# Substitutions in a nanobody against fructose-6-phosphate aldolase 2

The target was bacterial fructose-6-phosphate aldolase 2.

Target sequence: MELIIDTAKLEEIEEAVKYLPIAGVTSNPSIVKAASPKDFFRHMRQVRRIIGDKRSLHIQVIALDAEGMVEEAHRILQEVDEKVYIKVPTTYEGVAAMKMLKREGIHVTATAVYDLMQAYMALAAKADYIAPYVNRIGNLGSDPNELIFQLRKMIDQDGYSTKILAASFKGVQQMRDALNEGAHALTAPVALYQQIFANPSIDKAVTDFNQDWYALYGQDKGICDL

Starting nanobody, numbered sequentially along the chain: QVQLVETGGGLVQPGGSLRLSCTASGFTLSEYRMYWVRQAPGKGLEWLSGIFGDDGEASYARSVKGRFTISRDNAKNTLYLQMNSLQPDDTAVYFCVKSSPPFDGPGGYGYWGQGTQVTVSS

The predicted pose of the binder on its target:
């Protein structure tokens, strides 16, 4: 199970590496815009430096046609590093790009997935990750959890190495449900990961335990103070 | 030790042709994905072409498709780029690039040659 963060802000990435068990970083044009880097490639090299070699970095192409997507993929690999997962929108042109990139052994994340047959096209193209847009699918009146369940079943049934990277979350419940339905990974803003720990009952339980300890051994006395 | 040595660059008139060679040593060229990449003055890197697989399957950037041909001679351990219909905006340093893992593993850019200058001007 892989927990990934959806940000390009270096401070958020540094914090997440320090506190959270993250396996990678995803971005898209809107997330890059939010970080507003002056030099895109230098910024992404800094992201790679922070996350190291073992965490995945996913960068989205901008071109609308398959040949342009392949050219941009090569530019990203040249300027950032060869381990980057190239995020390709799962359009008609995008599936063609995925086929071309996978023939060259380049890592591919199929993104902008709303529909199960769309996901199956990315799967048949041998994408390394497929990223269904959980909240957006739900907003359109479809069941994102059913999509994830059926996609996972196809992956397991036919022995695909492809992983489901669930994306587009508005809350922790959606993240939980996506993992329980069979997603191999999810990507979310750092704030949603932090929200997991924001339950006041957690802090109250810890505070109550510590008050019992202080009543016994003295106010603000830790174990190392005994 | 991996080495890539590019030769065949030079000055050529618009509309002319050049053939670049990249002699590889320290590895078997046919076991890797090989690329041609160029860098024009003041510009970023531009991937031009790649050759991969046992059958020498090739891919091309739109800017050179139909004008440039990538090939390899496995017996000489040499990669080629035949460049036809050259124009002034083809002026660049041309690099031969070896993929990091063998072609049957995950792809990526690895070792770069030092490059050869191509100048297209009248």
């Amino acid at each position: 199970m892989e927990l990934i963060i959806d940000t390009a802000k270096l401070e958020e990435i540094e914090e997440a590496v320090k506190y959270l068990p993250i396996a990678g970083v995803t971005s898209n044009p809107s997330i890059v815009k939010a970080a507003s880097p002056k030099d895109f490639f230098r910024h992404m090299r800094q992201v790679r430096r922070i996350i190291g070699d073992k965490r995945s970095l996913h960068i989205q192409v901008i071109a609308l046609d398959a040949e342009g997507m392949v050219e941009e993929a090569h530019r990203i690999l040249q300027e950032v590093d060869e381990k980057v997962y190239i995020k390709v929108p799962t359009t008609y042109e995008g599936v063609a790009a995925m086929k071309m990139l996978k023939r060259e052994g380049i890592h591919v994340t199929a993104t902008a997935v709303y529909d199960l047959m769309q996901a199956y096209m990315a799967l048949a193209a041998k994408a390394d990750y497929i990223a269904p847009y959980v909240n957006r699918i739900g907003n359109l009146g479809s069941d994102p959890n059913e999509l994830i369940f059926q996609l996972r079943k196809m992956i397991d049934q036919d022995g695909y190495s492809t992983k489901i990277l669930a994306a587009s979350f508005k809350g922790v419940q959606q993240m939980r449900d996506a993992l329980n339905e069979g997603a191999h990974a999810l990507t979310a803003p750092v704030a949603l990961y932090q929200q997991i720990f924001a339950n006041p009952s957690i802090d109250k339980a810890v505070t109550d335990f510590n008050q019992d300890w202080y009543a016994l051994y003295g106010q603000d006395k830790g174990i190392c103070d005994l | 030790q991996v080495q890539l040595v590019e030769t065949g660059g030079g000055l050529v008139q618009p509309g002319g042709s050049l053939r670049l060679s990249c002699t590889a040593s320290g590895f078997t060229l046919s076991e890797y994905r090989m690329y041609w990449v160029r860098q024009a003055p003041g510009k970023g890197l531009e991937w031009l072409s790649g050759i991969f697989g046992d059958d020498g399957e090739a891919s091309y950037a739109r800017s050179v498709k139909g004008r440039f041909t990538i090939s390899r001679d496995n017996a000489k351990n040499t990669l080629y780029l035949q460049m036809n219909s050259l124009q002034p905006d083809d002026t660049a340093v041309y690099f031969c690039v070896k993929s990091s893992p063998p072609f049957d593993g995950p792809g990526g850019y690895g070792y770069w040659g030092q490059g050869t200058q191509v100048t297209v001007s009248s």

Every statement about binding here traces back to a computer prediction, and neither the structures nor the outcomes were measured.

## 1. S59R + P101G

With S59R + P101G, the modelled interface improved. In CDR2, S59 had only grazed target E104. The longer, positive arginine formed a salt bridge with it, packed against target M100 and R103, and hydrogen-bonded to the M100 backbone. CDR3 position 101 had no stable contact before or after.

Elsewhere, binder R33 gained a hydrogen bond to the backbone of target R103, binder D55 a salt bridge to that arginine, and binder S100 a hydrogen bond to target E82. R59 seemed the likelier contributor, although it was not tested alone. This design became the incumbent.

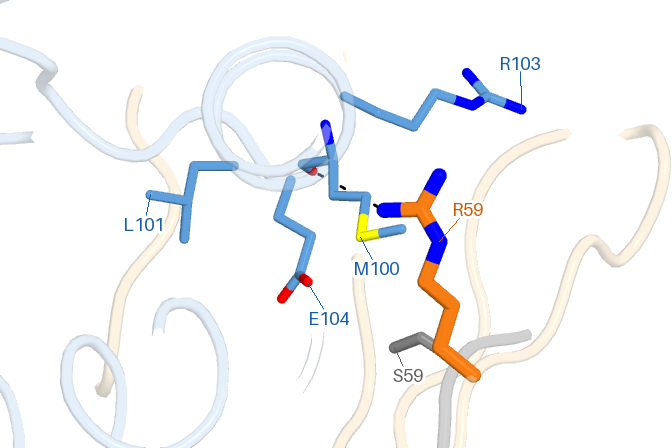
S59R beside target M100, L101, R103 and E104, with the old side chain gray, the new one orange and target residues blue. These views use one predicted model apiece and draw its polar contacts as dashes; the text goes by what most predictions agree on, which may be fewer bonds.

## 2. E31S + G107S

The modelled interface deteriorated after E31S + G107S. CDR1 position 31 made no lasting contact in either form. In CDR3, S107 kept glycine's backbone hydrogen bond to target G105, added a bond to the target's E104 backbone, and rested against its G105 and I106. However, binder R33 lost its bond to target R103. These mixed changes did not clearly explain the decline, and the incumbent stayed.

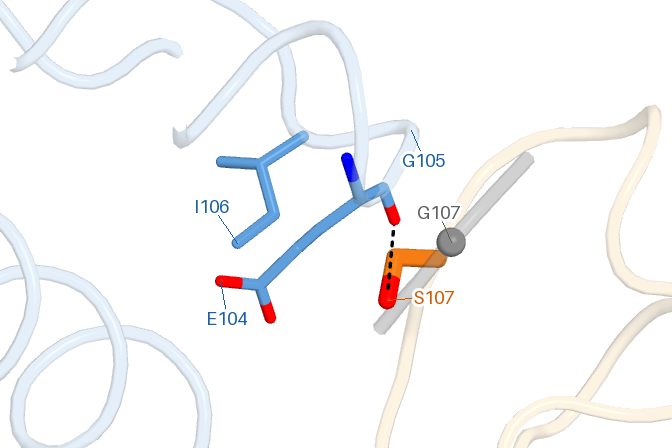
G107S with target E104, G105 and I106.

## 3. P106Q + G107K + G110A

P106Q + G107K + G110A, all in CDR3, made the modelled interface deteriorate. Q106 lost proline's light touch on target G105, and K107 gave up the backbone bond there, merely brushing target K83. A110 settled against target E82.

Binder V37 and F52 gained packing, but binder A61 left target E71. Target R103 also lost its polar links to binder R33 and D55 and sat near the like charge of binder R59. Poorer polar pairing may have outweighed the added packing, and the substitutions were dropped.

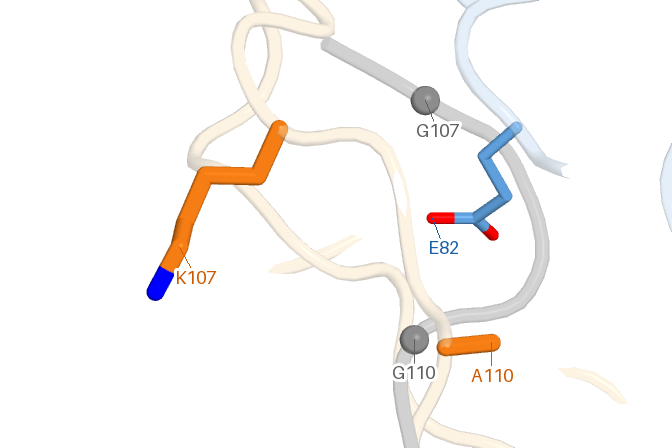
G107K and G110A near target E82, with the old binder laid onto the new pose.

## 4. R33K + Y109W

Under R33K + Y109W, the modelled interface deteriorated sharply. In the incumbent, R33 of CDR1 hydrogen-bonded to the backbone of target R103 and E104. Y109 of CDR3 lay against target helix residues H74, L77 and Q78, hydrogen-bonding to H74 and Q78.

The variant could not be placed reliably, so its contacts were unknown. Lysine lacks arginine's branched hydrogen-bonding group, and tryptophan is bulkier than tyrosine and has no hydroxyl. Either could have hurt, and neither was kept.

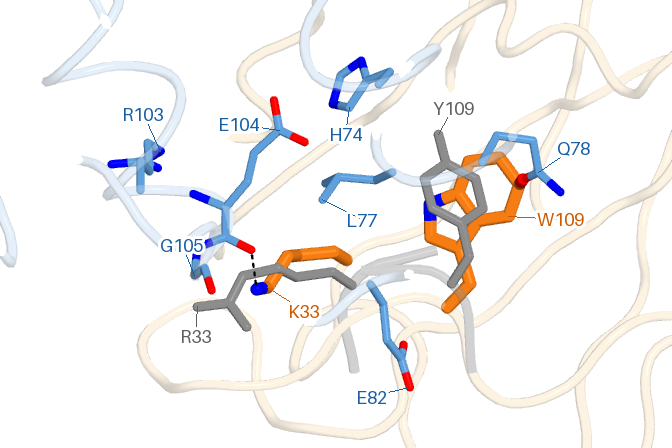
Y109W and R33K with target H74, L77, Q78, E82, R103, E104 and G105.

## 5. F103L + G105R + G108A

The CDR3 substitutions F103L + G105R + G108A improved the modelled interface. Binder L103 and R105 had no persistent target contact. Binder G108 had only skimmed target E82 and E104, whereas A108 hydrogen-bonded to E82 through its backbone. Binder P106 now leaned on target H107, although R33 lost its bond to target R103.

Alanine is less flexible than glycine and may have steadied the loop, but its share was not isolated. All three substitutions entered the incumbent.

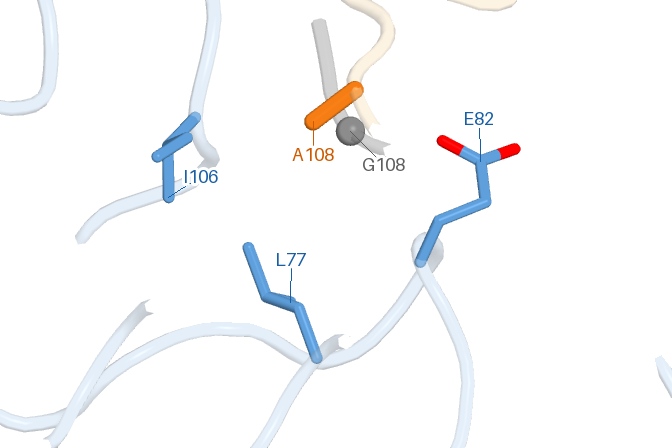
G108A with target L77, E82 and I106.

## 6. D55E + A108V + Y109V

D55E + A108V + Y109V brought a large deterioration of the modelled interface, leaving no trustworthy pose. Binder D55 had paired with target R103, and A108 had bonded to target E82. Valine at binder 109 could offer neither tyrosine's reach nor its hydroxyl to target H74 and Q78. That was a plausible cause, though the longer acid at 55 or branching at 108 could also have mattered. The incumbent stood.

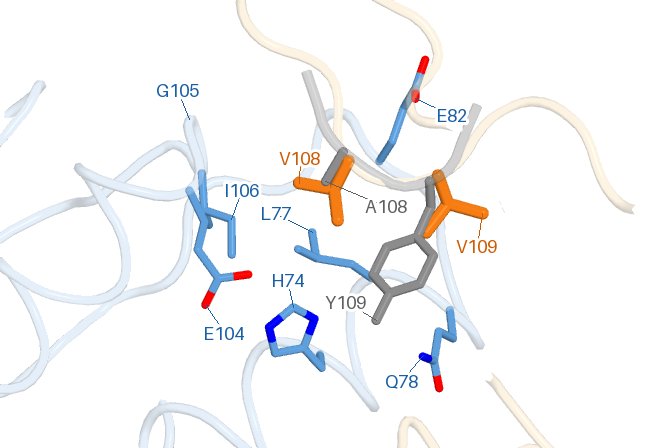
Y109V and A108V with target residues including H74, L77, Q78 and E82.

## 7. F52N + A108Y

After F52N + A108Y, the modelled interface deteriorated severely, and the design was set aside. The ring of F52 in CDR2 had lain against target E104, a surface that small, polar asparagine would cover poorly. Tyrosine at binder 108 may have crowded the backbone's approach to target E82. Without a dependable pose, both explanations remained inferences.

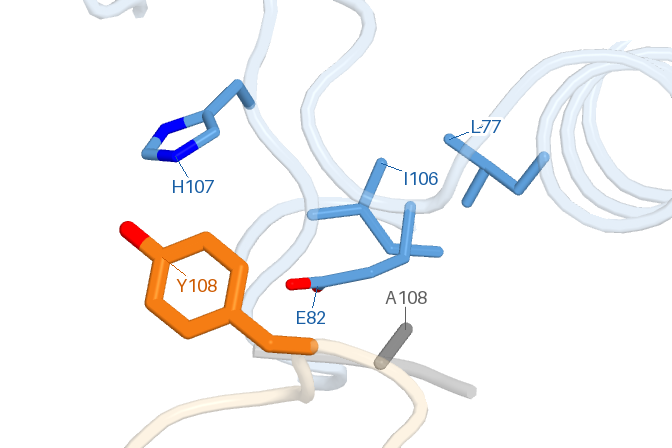
A108Y laid onto the earlier design's pose, with target L77, E82, I106 and H107.

## 8. Y35K + F52Y + S100Y

The modelled interface deteriorated greatly with Y35K + F52Y + S100Y. Previously, binder Y35 had packed against target H74, F52 against target E104, and S100 had hydrogen-bonded to target E82. No convincing placement emerged for the variant. A charge replacing the ring at 35, an extra hydroxyl at 52 or bulk at 100 might each have disturbed the fit. The incumbent was retained.

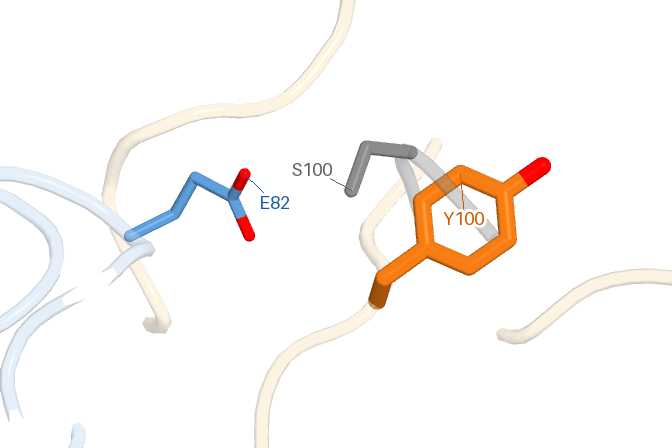
S100Y laid onto the earlier design's pose, beside target E82.

## 9. D54P + A58T + G107S

When D54P + A58T + G107S was introduced, the modelled interface improved. CDR2 positions 54 and 58 had no steady contact before or after, and S107 simply preserved the backbone bond to target G105. Binder V37 gained packing against target Q78, and R59 against target E104, while binder D55 lost its salt bridge.

An indirect effect on loop shape was possible. G107S had also appeared in design 2, so its companions or the changed background probably mattered. This became the incumbent.

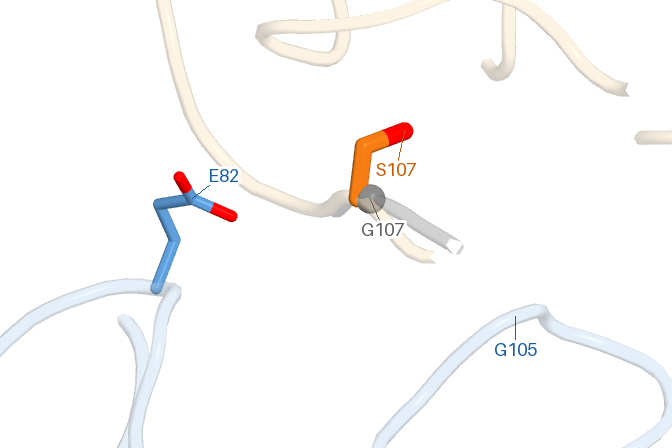
G107S with target E82 and G105.

## 10. E57H + R59V + P106Y

E57H + R59V + P106Y caused the modelled interface to deteriorate steeply. Binder E57 and R59 had formed complementary salt bridges with target R103 and E104, which histidine and valine would be unlikely to replace. Binder P106 had rested on target H107 and perhaps stiffened CDR3. Lost charge pairing was a reasonable suspect, but the new pose was too uncertain to check. Nothing was carried forward.

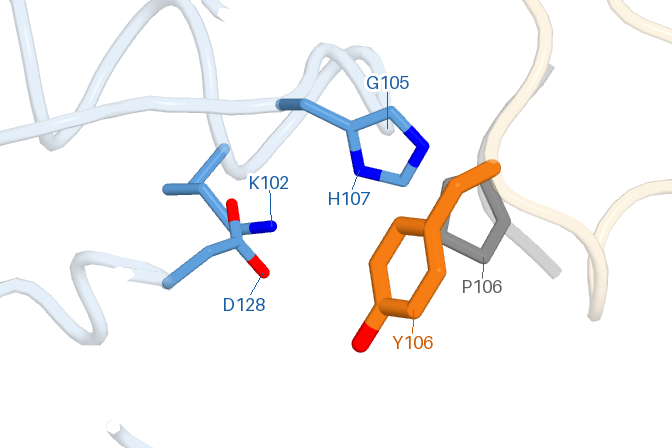
P106Y with target K102, G105, H107 and D128.

## 11. F52S + R59K

With F52S + R59K, the modelled interface deteriorated heavily, and no reliable pose remained. Serine removed the binder ring that had covered target R103 and E104. Lysine kept the charge at binder 59, but may not have reached both target E104 and the M100 backbone as arginine had. Preserving that charge was insufficient in this pair, so the incumbent stayed.

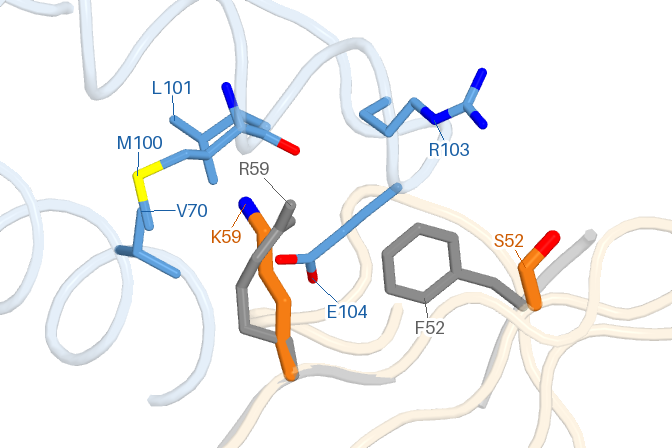
R59K and F52S laid onto the earlier design's pose, with target V70, M100, L101, R103 and E104.

## 12. R59S + G101L + S107G

R59S + G101L + S107G produced a major deterioration in the modelled interface. Binder S59 still hydrogen-bonded to target E104, but the salt bridge and the hold on target M100 were gone. Binder L101 made no stable contact, and G107 kept the backbone bond to target G105.

Binder R33 gained packing against target G105, while V37 left target Q78 and A108 lost its bond to target E82. Together with design 1, this suggested that R59 mattered, without isolating it. The design was discarded.

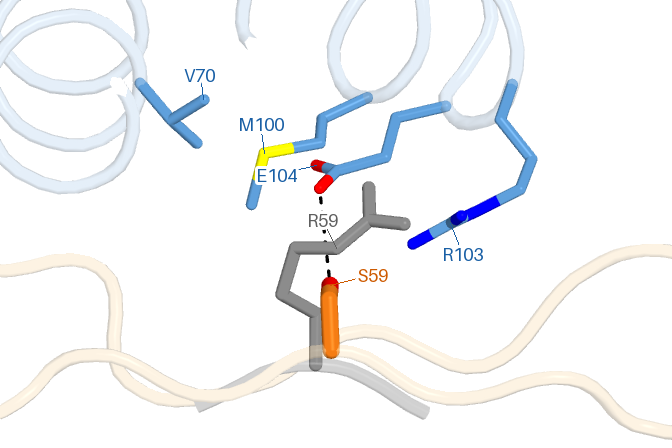
R59S with target V70, M100, R103 and E104.

## 13. S100K + Y109G

The modelled interface deteriorated drastically under S100K + Y109G. Glycine removed the entire binder side chain that had spanned target H74, L77 and Q78. Lysine at binder 100 could in principle pair with target E82, but may have been too long for serine's place. The variant's placement was unresolved, and the incumbent held.

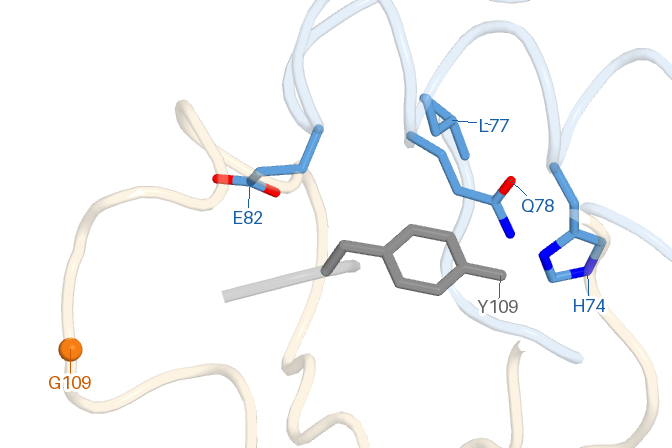
Y109G laid onto the earlier design's pose, with target H74, L77, Q78 and E82.

## 14. P106L + S107R

Following P106L + S107R, the modelled interface deteriorated sharply. Binder P106 had sat against target H107, with the S107 backbone bonded to target G105. Losing proline's rigidity and adding a long, charged neighbour may have disrupted this close meeting of loops, although no credible pose was available to show it. Both substitutions were dropped.

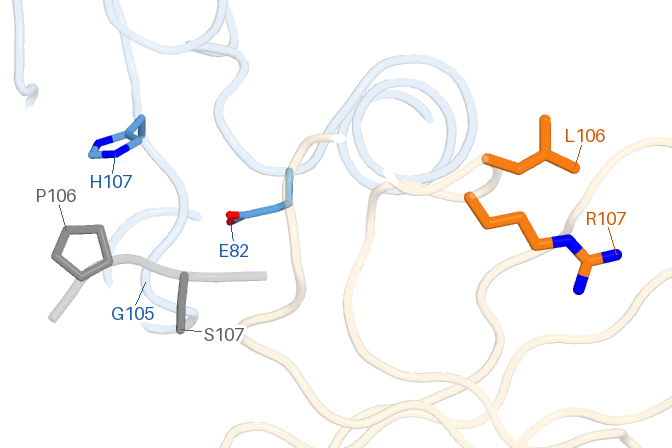
P106L and S107R laid onto the earlier design's pose, with target E82, G105 and H107.

## 15. R59S + A108G + Y109F

R59S + A108G + Y109F made the modelled interface deteriorate greatly, with no dependable pose. The binder lost the arginine that had engaged target M100 and E104, the alanine packed against target E82, and the hydroxyl suited to bonding with target H74 and Q78. These losses could not be weighed separately, and the incumbent remained.

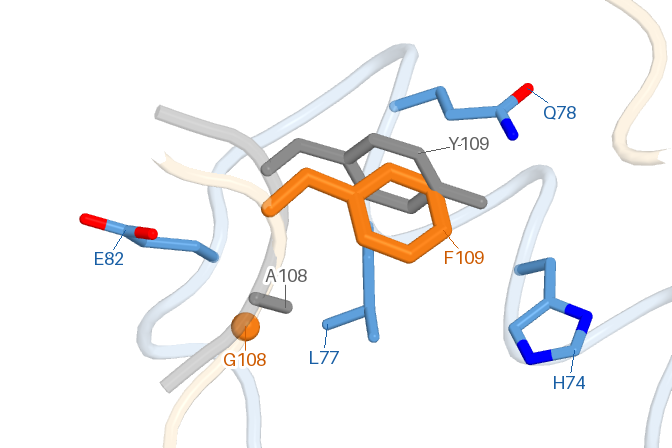
Y109F and A108G with target H74, L77, Q78 and E82.

## The resulting nanobody

Design 9 was the overall best, carrying D54P + A58T + S59R + P101G + F103L + G105R + G107S + G108A. Its modelled interface was confidently predicted and greatly improved over the start.

Final sequence: QVQLVETGGGLVQPGGSLRLSCTASGFTLSEYRMYWVRQAPGKGLEWLSGIFGPDGETRYARSVKGRFTISRDNAKNTLYLQMNSLQPDDTAVYFCVKSSGPLDRPSAYGYWGQGTQVTVSS

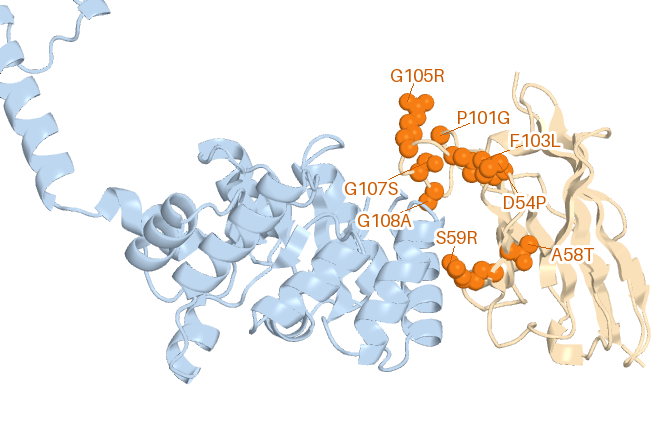
The final complex, with the target pale blue, the binder pale orange and side chains differing from the start as orange spheres.

## What this target wants from a binder

The predictions favored complementary charges in CDR2: E57 against target R103, and R59 against target E104 and the M100 backbone. Aromatic binder F52 packed alongside, and R33 bonded to the target's E104 backbone. In CDR3, they favored tyrosine at 109 for target H74, L77 and Q78, small S100 and A108 beside target E82, and P106 followed by serine or glycine at the target's G105 and H107.

The binder's framework supplied V37, L45 and W112 around target Q78, and W47 joined CDR1's Y35 at target H74. Positive binder R62 and K65 faced the target's acidic D65, E67 and E71. These framework positions were never varied, so their importance was inferred from contacts alone.

The predictions disfavored combinations that replaced binder F52, R59 or Y109, or put larger side chains at 100, 106 or 108, or long, positive ones at 107. Because every design changed several residues, these patterns were firmer guides than a verdict on any single substitution.